The target is a thioredoxin family protein from Clostridia: MKGENEKLNLEETMKVKVTIVTLKEPCSACLILNNLVKEIMAKLQNEFNNLDIQYLELSSLAKVHEIEGLEVEKFPAIIVNDEQVTAGELPDINYLISAIEWGSERHE

The starting binder is a nanobody (VHH): EVQLVESGGGLVQTGDSLRLSCAASGSGFDFWNMAWFRQAPGKQRELVARVNFRGREYYADFAKVRFTISRDTAKQTVYLQMSSLRPEDTAVYYCAVSLGGTRYWGQGTQVTVSS

The site centres on a target helix bearing Tyr95, Ser98, Glu101 and Trp102, which the nanobody's CDR1 and CDR2 loops face. CDR3 touches this helix too and runs alongside the target's N-terminal strand. Residues are numbered sequentially along each chain, not by an antibody scheme. Every structure and binding effect here is computed rather than measured. Each mutant is built on and compared with the current lead, initially the starting nanobody.

## Mutant 1

Problem: Binder Asn52, in CDR2, hydrogen-bonds to target Glu83 and rests against Trp102. Is Asn52Tyr expected to increase affinity for the target?

Solution: No; a large decrease is expected, and the binder cannot be placed reliably. There may be too little room for a ring beside target Trp102.

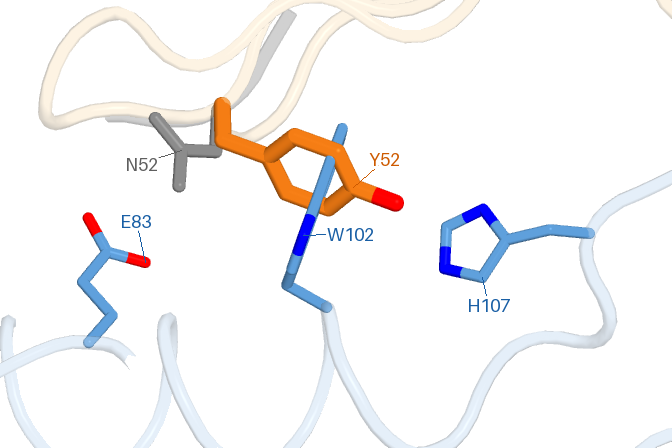
Asn52Tyr overlaid on the lead's pose, with the old side chain gray, the new one orange, and target Glu83, Trp102 and His107 blue. The close-ups each come from a single predicted structure, whose polar contacts are dashed; the text counts only contacts that most of the models share.

## Mutant 2

Problem: Binder Asn33 (CDR1) and Tyr58 (CDR2) both touch target Trp102 and hydrogen-bond to the target backbone, at Ser98 and Glu108 respectively. Is predicted binding enhanced in the Asn33Ala/Tyr58Ser mutant?

Solution: No, it is greatly diminished, with no dependable pose. Both smaller side chains probably give up contact, but their effects cannot be separated.

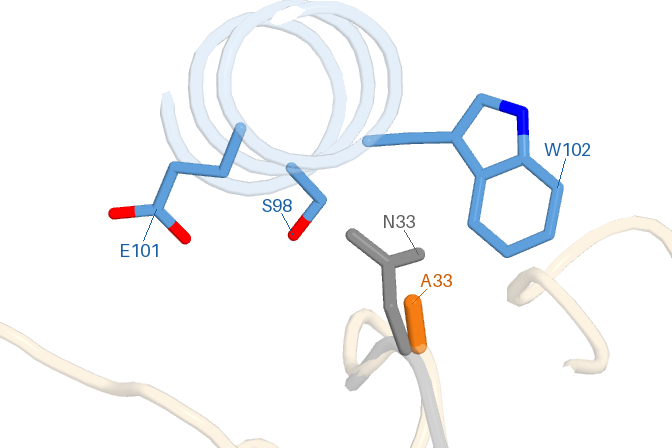
Asn33Ala overlaid on the lead's pose, near target Ser98, Glu101 and Trp102.

## Mutant 3

Problem: Binder Arg50, in CDR2, lies against target Trp102, hydrogen-bonds to its backbone and to His107, and forms a salt bridge with Glu105. Binder Gly101, in CDR3, shares a backbone hydrogen bond with target Leu8. Does Arg50Tyr/Gly101Pro strengthen modelled binding?

Solution: No, modelled binding gets much weaker, and the arrangement is uncertain. Tyrosine lacks arginine's charge and proline lacks a backbone NH, so either could break polar contacts.

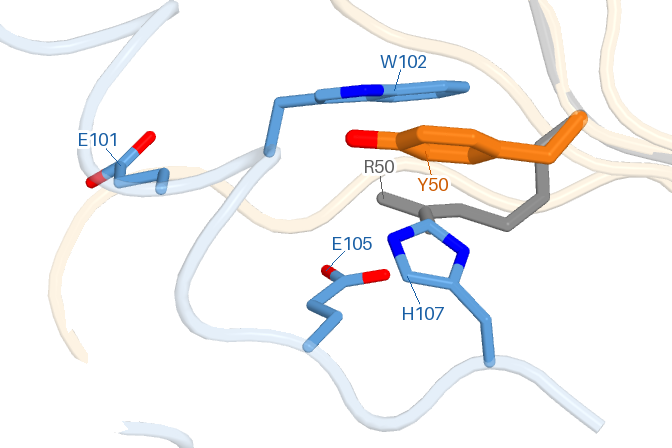
Arg50Tyr superimposed on the lead's pose, among target Glu101, Trp102, Glu105 and His107.

## Mutant 4

Problem: Binder Arg50 engages target Trp102, Glu105 and His107, while its CDR2 neighbour Arg54 leans on target Glu83. Is Arg50Leu/Arg54Leu expected to raise affinity?

Solution: No; a steep drop is expected, and no trustworthy pose emerges. Removing two positive charges beside acidic target residues is a plausible cause, though neither substitution is tested alone.

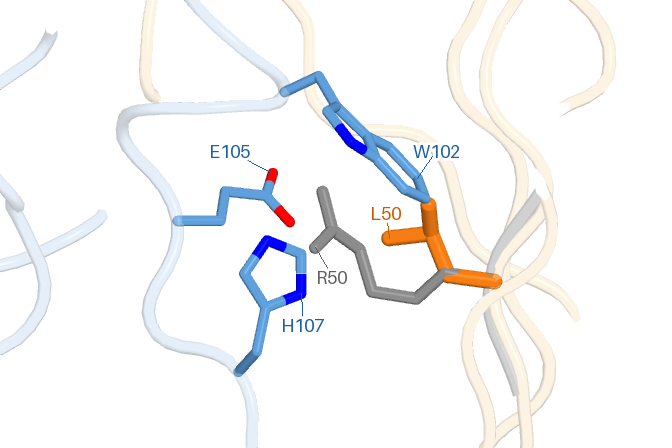
Arg50Leu set into the lead's pose, beside target Trp102, Glu105 and His107.

## Mutant 5

Problem: Binder Arg56, in CDR2, forms a salt bridge with target Asp82. Is computed binding enhanced by Arg56Lys?

Solution: No, computed binding is essentially unaltered, so the current lead stays. The lysine only grazes target Asp82, Glu83 and Trp102, and binder Tyr58 loses its packing against target Glu108. The salt bridge apparently contributes little.

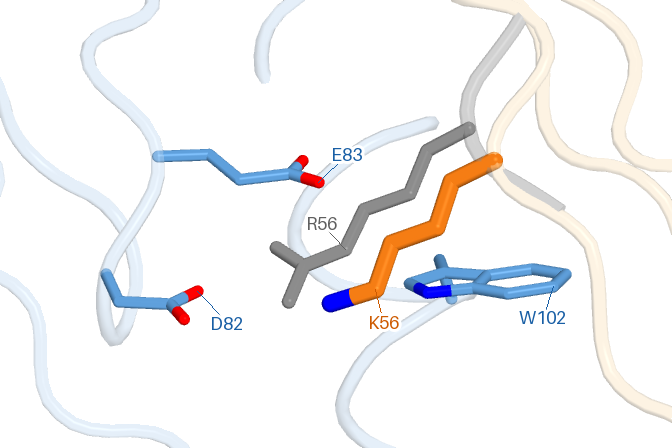
Arg56Lys with target Asp82, Glu83 and Trp102.

## Mutant 6

Problem: Binder Arg50 combines packing and polar bonds at target Trp102, Glu105 and His107. Does Arg50Trp strengthen predicted binding?

Solution: No, predicted binding gets weaker, and the new contacts cannot be assigned with confidence. A rigid, neutral indole probably cannot reproduce the bonds made by arginine's charged tip.

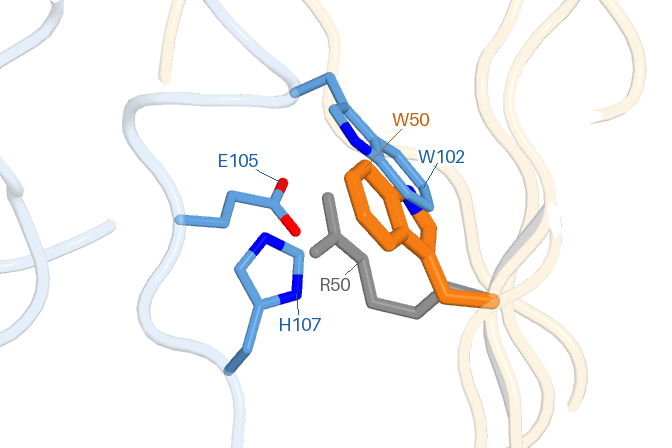
Arg50Trp overlaid on the lead's pose, with target Trp102, Glu105 and His107.

## Mutant 7

Problem: In CDR2, binder Val51 just brushes target Trp102, while binder Phe53 sits on target Tyr95, Ser98 and Ala99. Is Val51Trp/Phe53Thr expected to increase affinity?

Solution: No; a large decrease is expected, without a reliable pose. Threonine may cover too little of the helix, tryptophan may distort CDR2, or both.

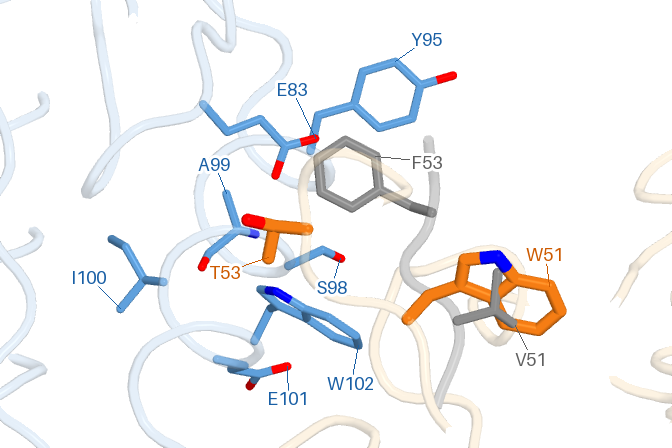
Val51Trp/Phe53Thr placed on the lead's pose, near target Tyr95, Ser98, Ala99 and Trp102.

## Mutant 8

Problem: Binder Asn52 touches target Trp102 and hydrogen-bonds to Glu83. Is predicted binding enhanced by Asn52Ser?

Solution: Yes, it is enhanced, and this mutant becomes the current lead. Serine keeps the contact with target Trp102 but loses the bond to Glu83. Binder Arg54 gains packing and a hydrogen bond with target Tyr95, and binder Arg56 now meets target Trp102. A smaller residue may let CDR2 settle against the helix, which would also explain why tyrosine fares poorly.

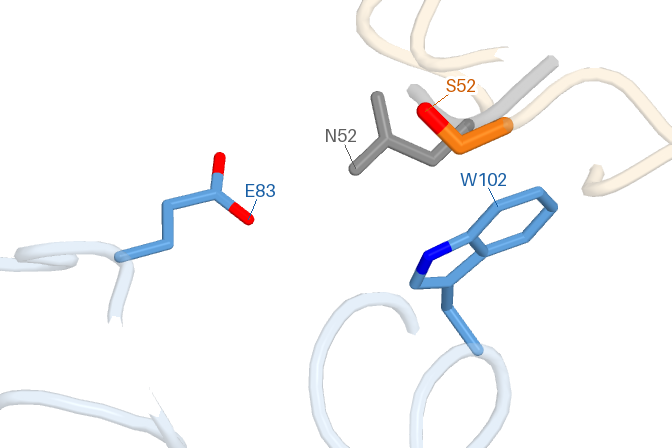
Asn52Ser beside target Glu83 and Trp102.

## Mutant 9

Problem: Binder Val51 makes only glancing contact with target Trp102. Does Val51Met strengthen modelled binding?

Solution: No, modelled binding gets weaker. Methionine likewise hardly reaches target Trp102, and the backbone of binder Gly101 gains a hydrogen bond to target Glu101. These contacts do not explain the decline.

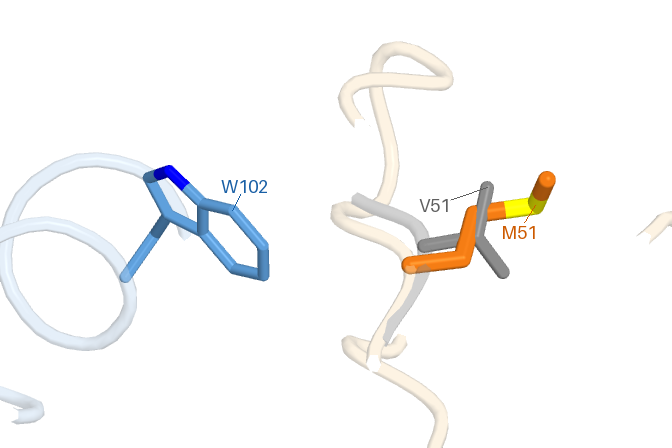
Val51Met near target Trp102.

## Mutant 10

Problem: The ring of binder Phe53 covers target Tyr95, Ser98 and Ala99. Is Phe53Leu expected to increase affinity?

Solution: No; a large decrease is expected, and the binder's placement becomes uncertain. Leucine is also hydrophobic, so this patch of helix seems to need the size and flat face of a ring.

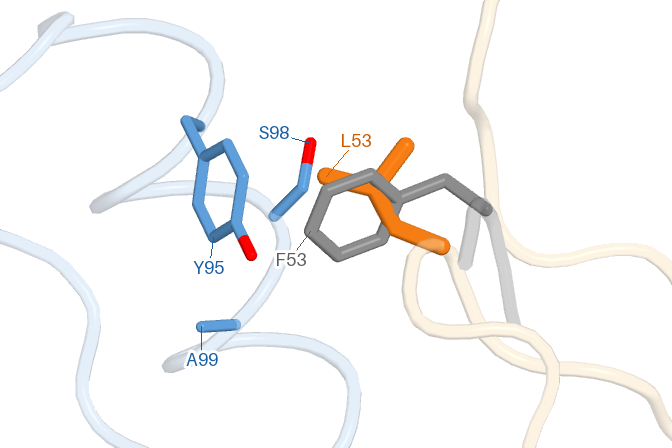
Phe53Leu superimposed on the lead's pose, facing target Tyr95, Ser98 and Ala99.

## Mutant 11

Problem: Binder Asn33 hydrogen-bonds to the backbone of target Ser98 and touches Trp102. Is computed binding enhanced by Asn33Leu?

Solution: No, it is sharply diminished, with no convincing pose. Leucine is similar in size, but its side chain cannot hydrogen-bond. The amide therefore probably matters, consistent with the earlier double mutant containing Asn33Ala.

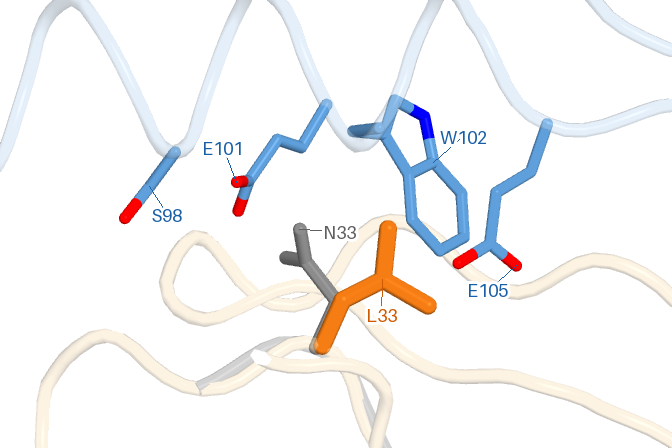
Asn33Leu set into the lead's pose, near target Ser98, Glu101, Trp102 and Glu105.

## Mutant 12

Problem: In the current lead, binder Arg56 pairs with target Asp82 and lies against Trp102. Does Arg56Phe strengthen predicted binding?

Solution: No, predicted binding weakens. Phenylalanine contacts target Glu83 and Trp102 but makes no salt bridge. Since lysine is tolerated in the starting binder without that bridge, a flexible, positive side chain may simply suit this acidic edge better than a nonpolar ring.

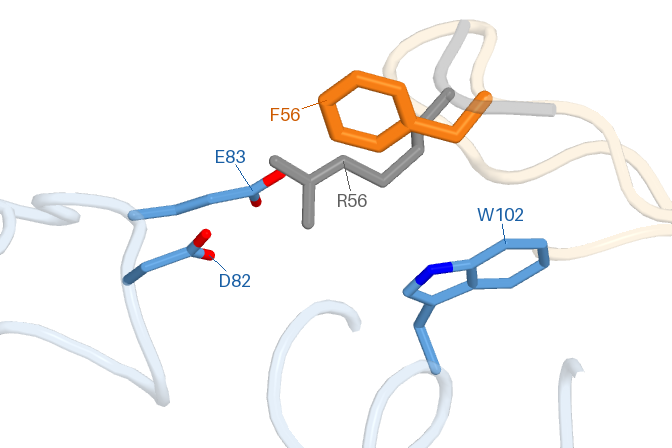
Arg56Phe with target Asp82, Glu83 and Trp102.

## Mutant 13

Problem: Binder Arg50 bonds to target Trp102, Glu105 and His107, and binder Phe53 rests on target Tyr95, Ser98 and Ala99. Is Arg50Tyr/Phe53Ile expected to raise affinity?

Solution: No; a large loss is expected, and the complex cannot be modelled confidently. Other single substitutions at both positions are unfavorable, so both changes may contribute.

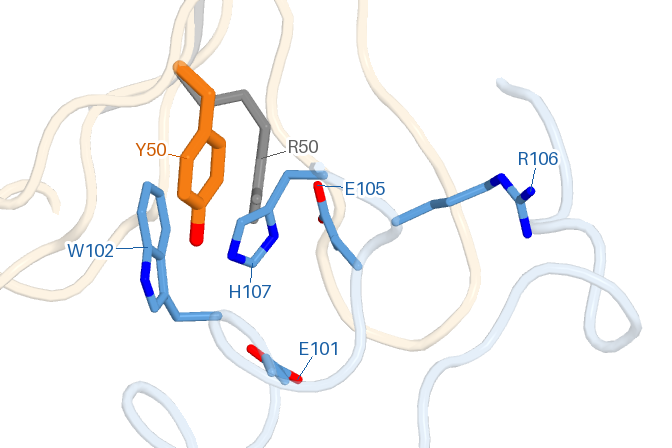
Arg50Tyr overlaid on the lead's pose, by target Trp102, Glu105, Arg106 and His107.

## Mutant 14

Problem: Binder Arg50 makes a salt bridge to target Glu105 and hydrogen bonds to His107 and the Trp102 backbone. Is modelled binding enhanced by Arg50Lys?

Solution: No, it is diminished. Lysine keeps the salt bridge, the bond to target His107 and the packing against Trp102, but its backbone partner is now target Arg106. Charge alone seems insufficient, and arginine's bond to the Trp102 backbone may be the difference.

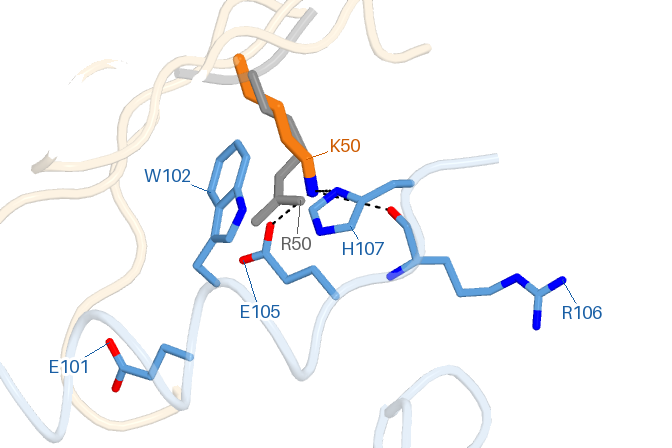
Arg50Lys among target Trp102, Glu105, Arg106 and His107.

## Mutant 15

Problem: Binder Phe31, in CDR1, lies against target Asp92, Asn94 and Tyr95, and its backbone bonds to target Ser98. Binder Tyr58 touches target Trp102 and His107 and bonds to the Glu108 backbone. Does Phe31Tyr/Tyr58Glu strengthen predicted binding?

Solution: Yes, predicted binding strengthens, and both substitutions join the current lead. Tyr31 keeps phenylalanine's contacts and adds a hydrogen bond to target Asp92. Glu58 retains only the packing against target Trp102 and sits near the like-charged Glu108. Binder Leu47 now touches target His107, while binder Arg50 loses its bond to that histidine and its packing against target Glu105. The new hydroxyl bond may outweigh these costs, but neither substitution can be credited alone.

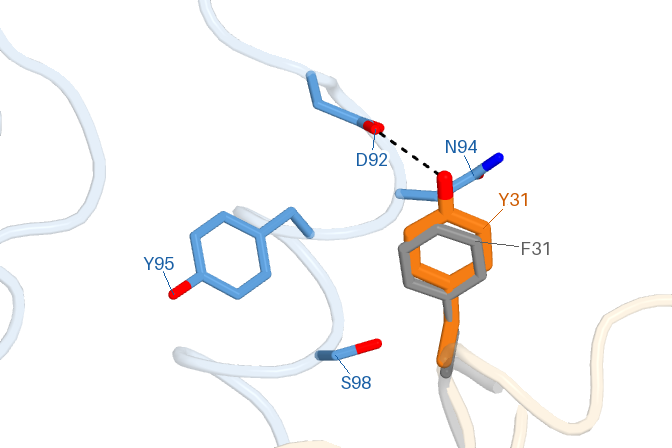
Phe31Tyr with target Asp92, Asn94, Tyr95 and Ser98.

## Mutant 16

Problem: Binder Gly101 meets target Leu8 through a backbone-to-backbone hydrogen bond. Is Gly101Leu expected to increase affinity?

Solution: Yes, an increase is expected, and the substitution is kept. Leucine preserves the backbone bond and reaches target Phe48, while binder Ser98 gains packing against target Glu105. The benefit probably comes from covering a hydrophobic surface that glycine leaves open.

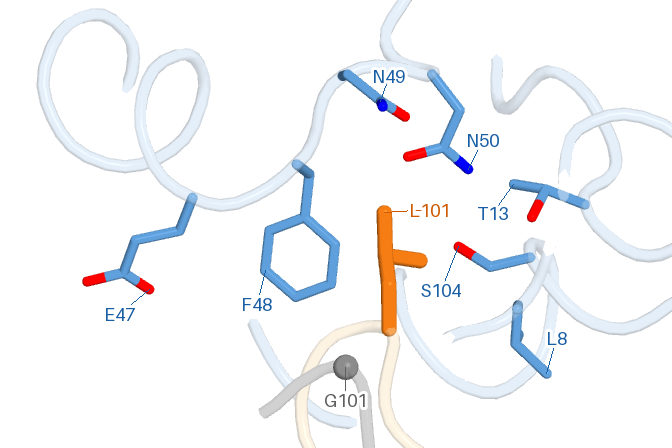
Gly101Leu near target Leu8, Thr13, Phe48 and Ser104.

## What the target wants

The best design carries Phe31Tyr/Asn52Ser/Tyr58Glu/Gly101Leu. Its interface is modelled with confidence, and it is predicted to bind far better than the starting nanobody.

Its sequence is: EVQLVESGGGLVQTGDSLRLSCAASGSGFDYWNMAWFRQAPGKQRELVARVSFRGREEYADFAKVRFTISRDTAKQTVYLQMSSLRPEDTAVYYCAVSLGLTRYWGQGTQVTVSS

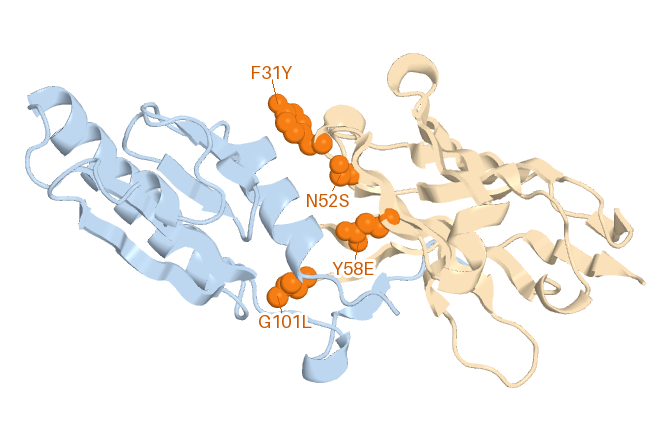
The final complex, with the target pale blue, the binder pale orange and the substituted side chains as orange spheres.

The predictions favor a binder that surrounds target Trp102 and hydrogen-bonds to the backbone of its helix. Binder Asn33 and Arg50 supply those bonds, and both persist in the final model, whereas the salt bridges of Arg50 and Arg56 do not. The binder also does best with an aromatic Phe53 against target Tyr95, a small serine at 52, valine at 51 and a positive side chain at 56. Tyr31 and Glu58 are favored as a pair.

In CDR3, the predictions favor keeping the backbone bonds from binder positions 101 and 103 to target Leu8 and Glu6, with a hydrophobic side chain at 101 to reach target Phe48.

They argue against replacing binder Arg50, even with lysine, removing the amide at 33, trading the ring at 53 for an aliphatic side chain, adding bulk at 51 or 52, or putting phenylalanine at 56.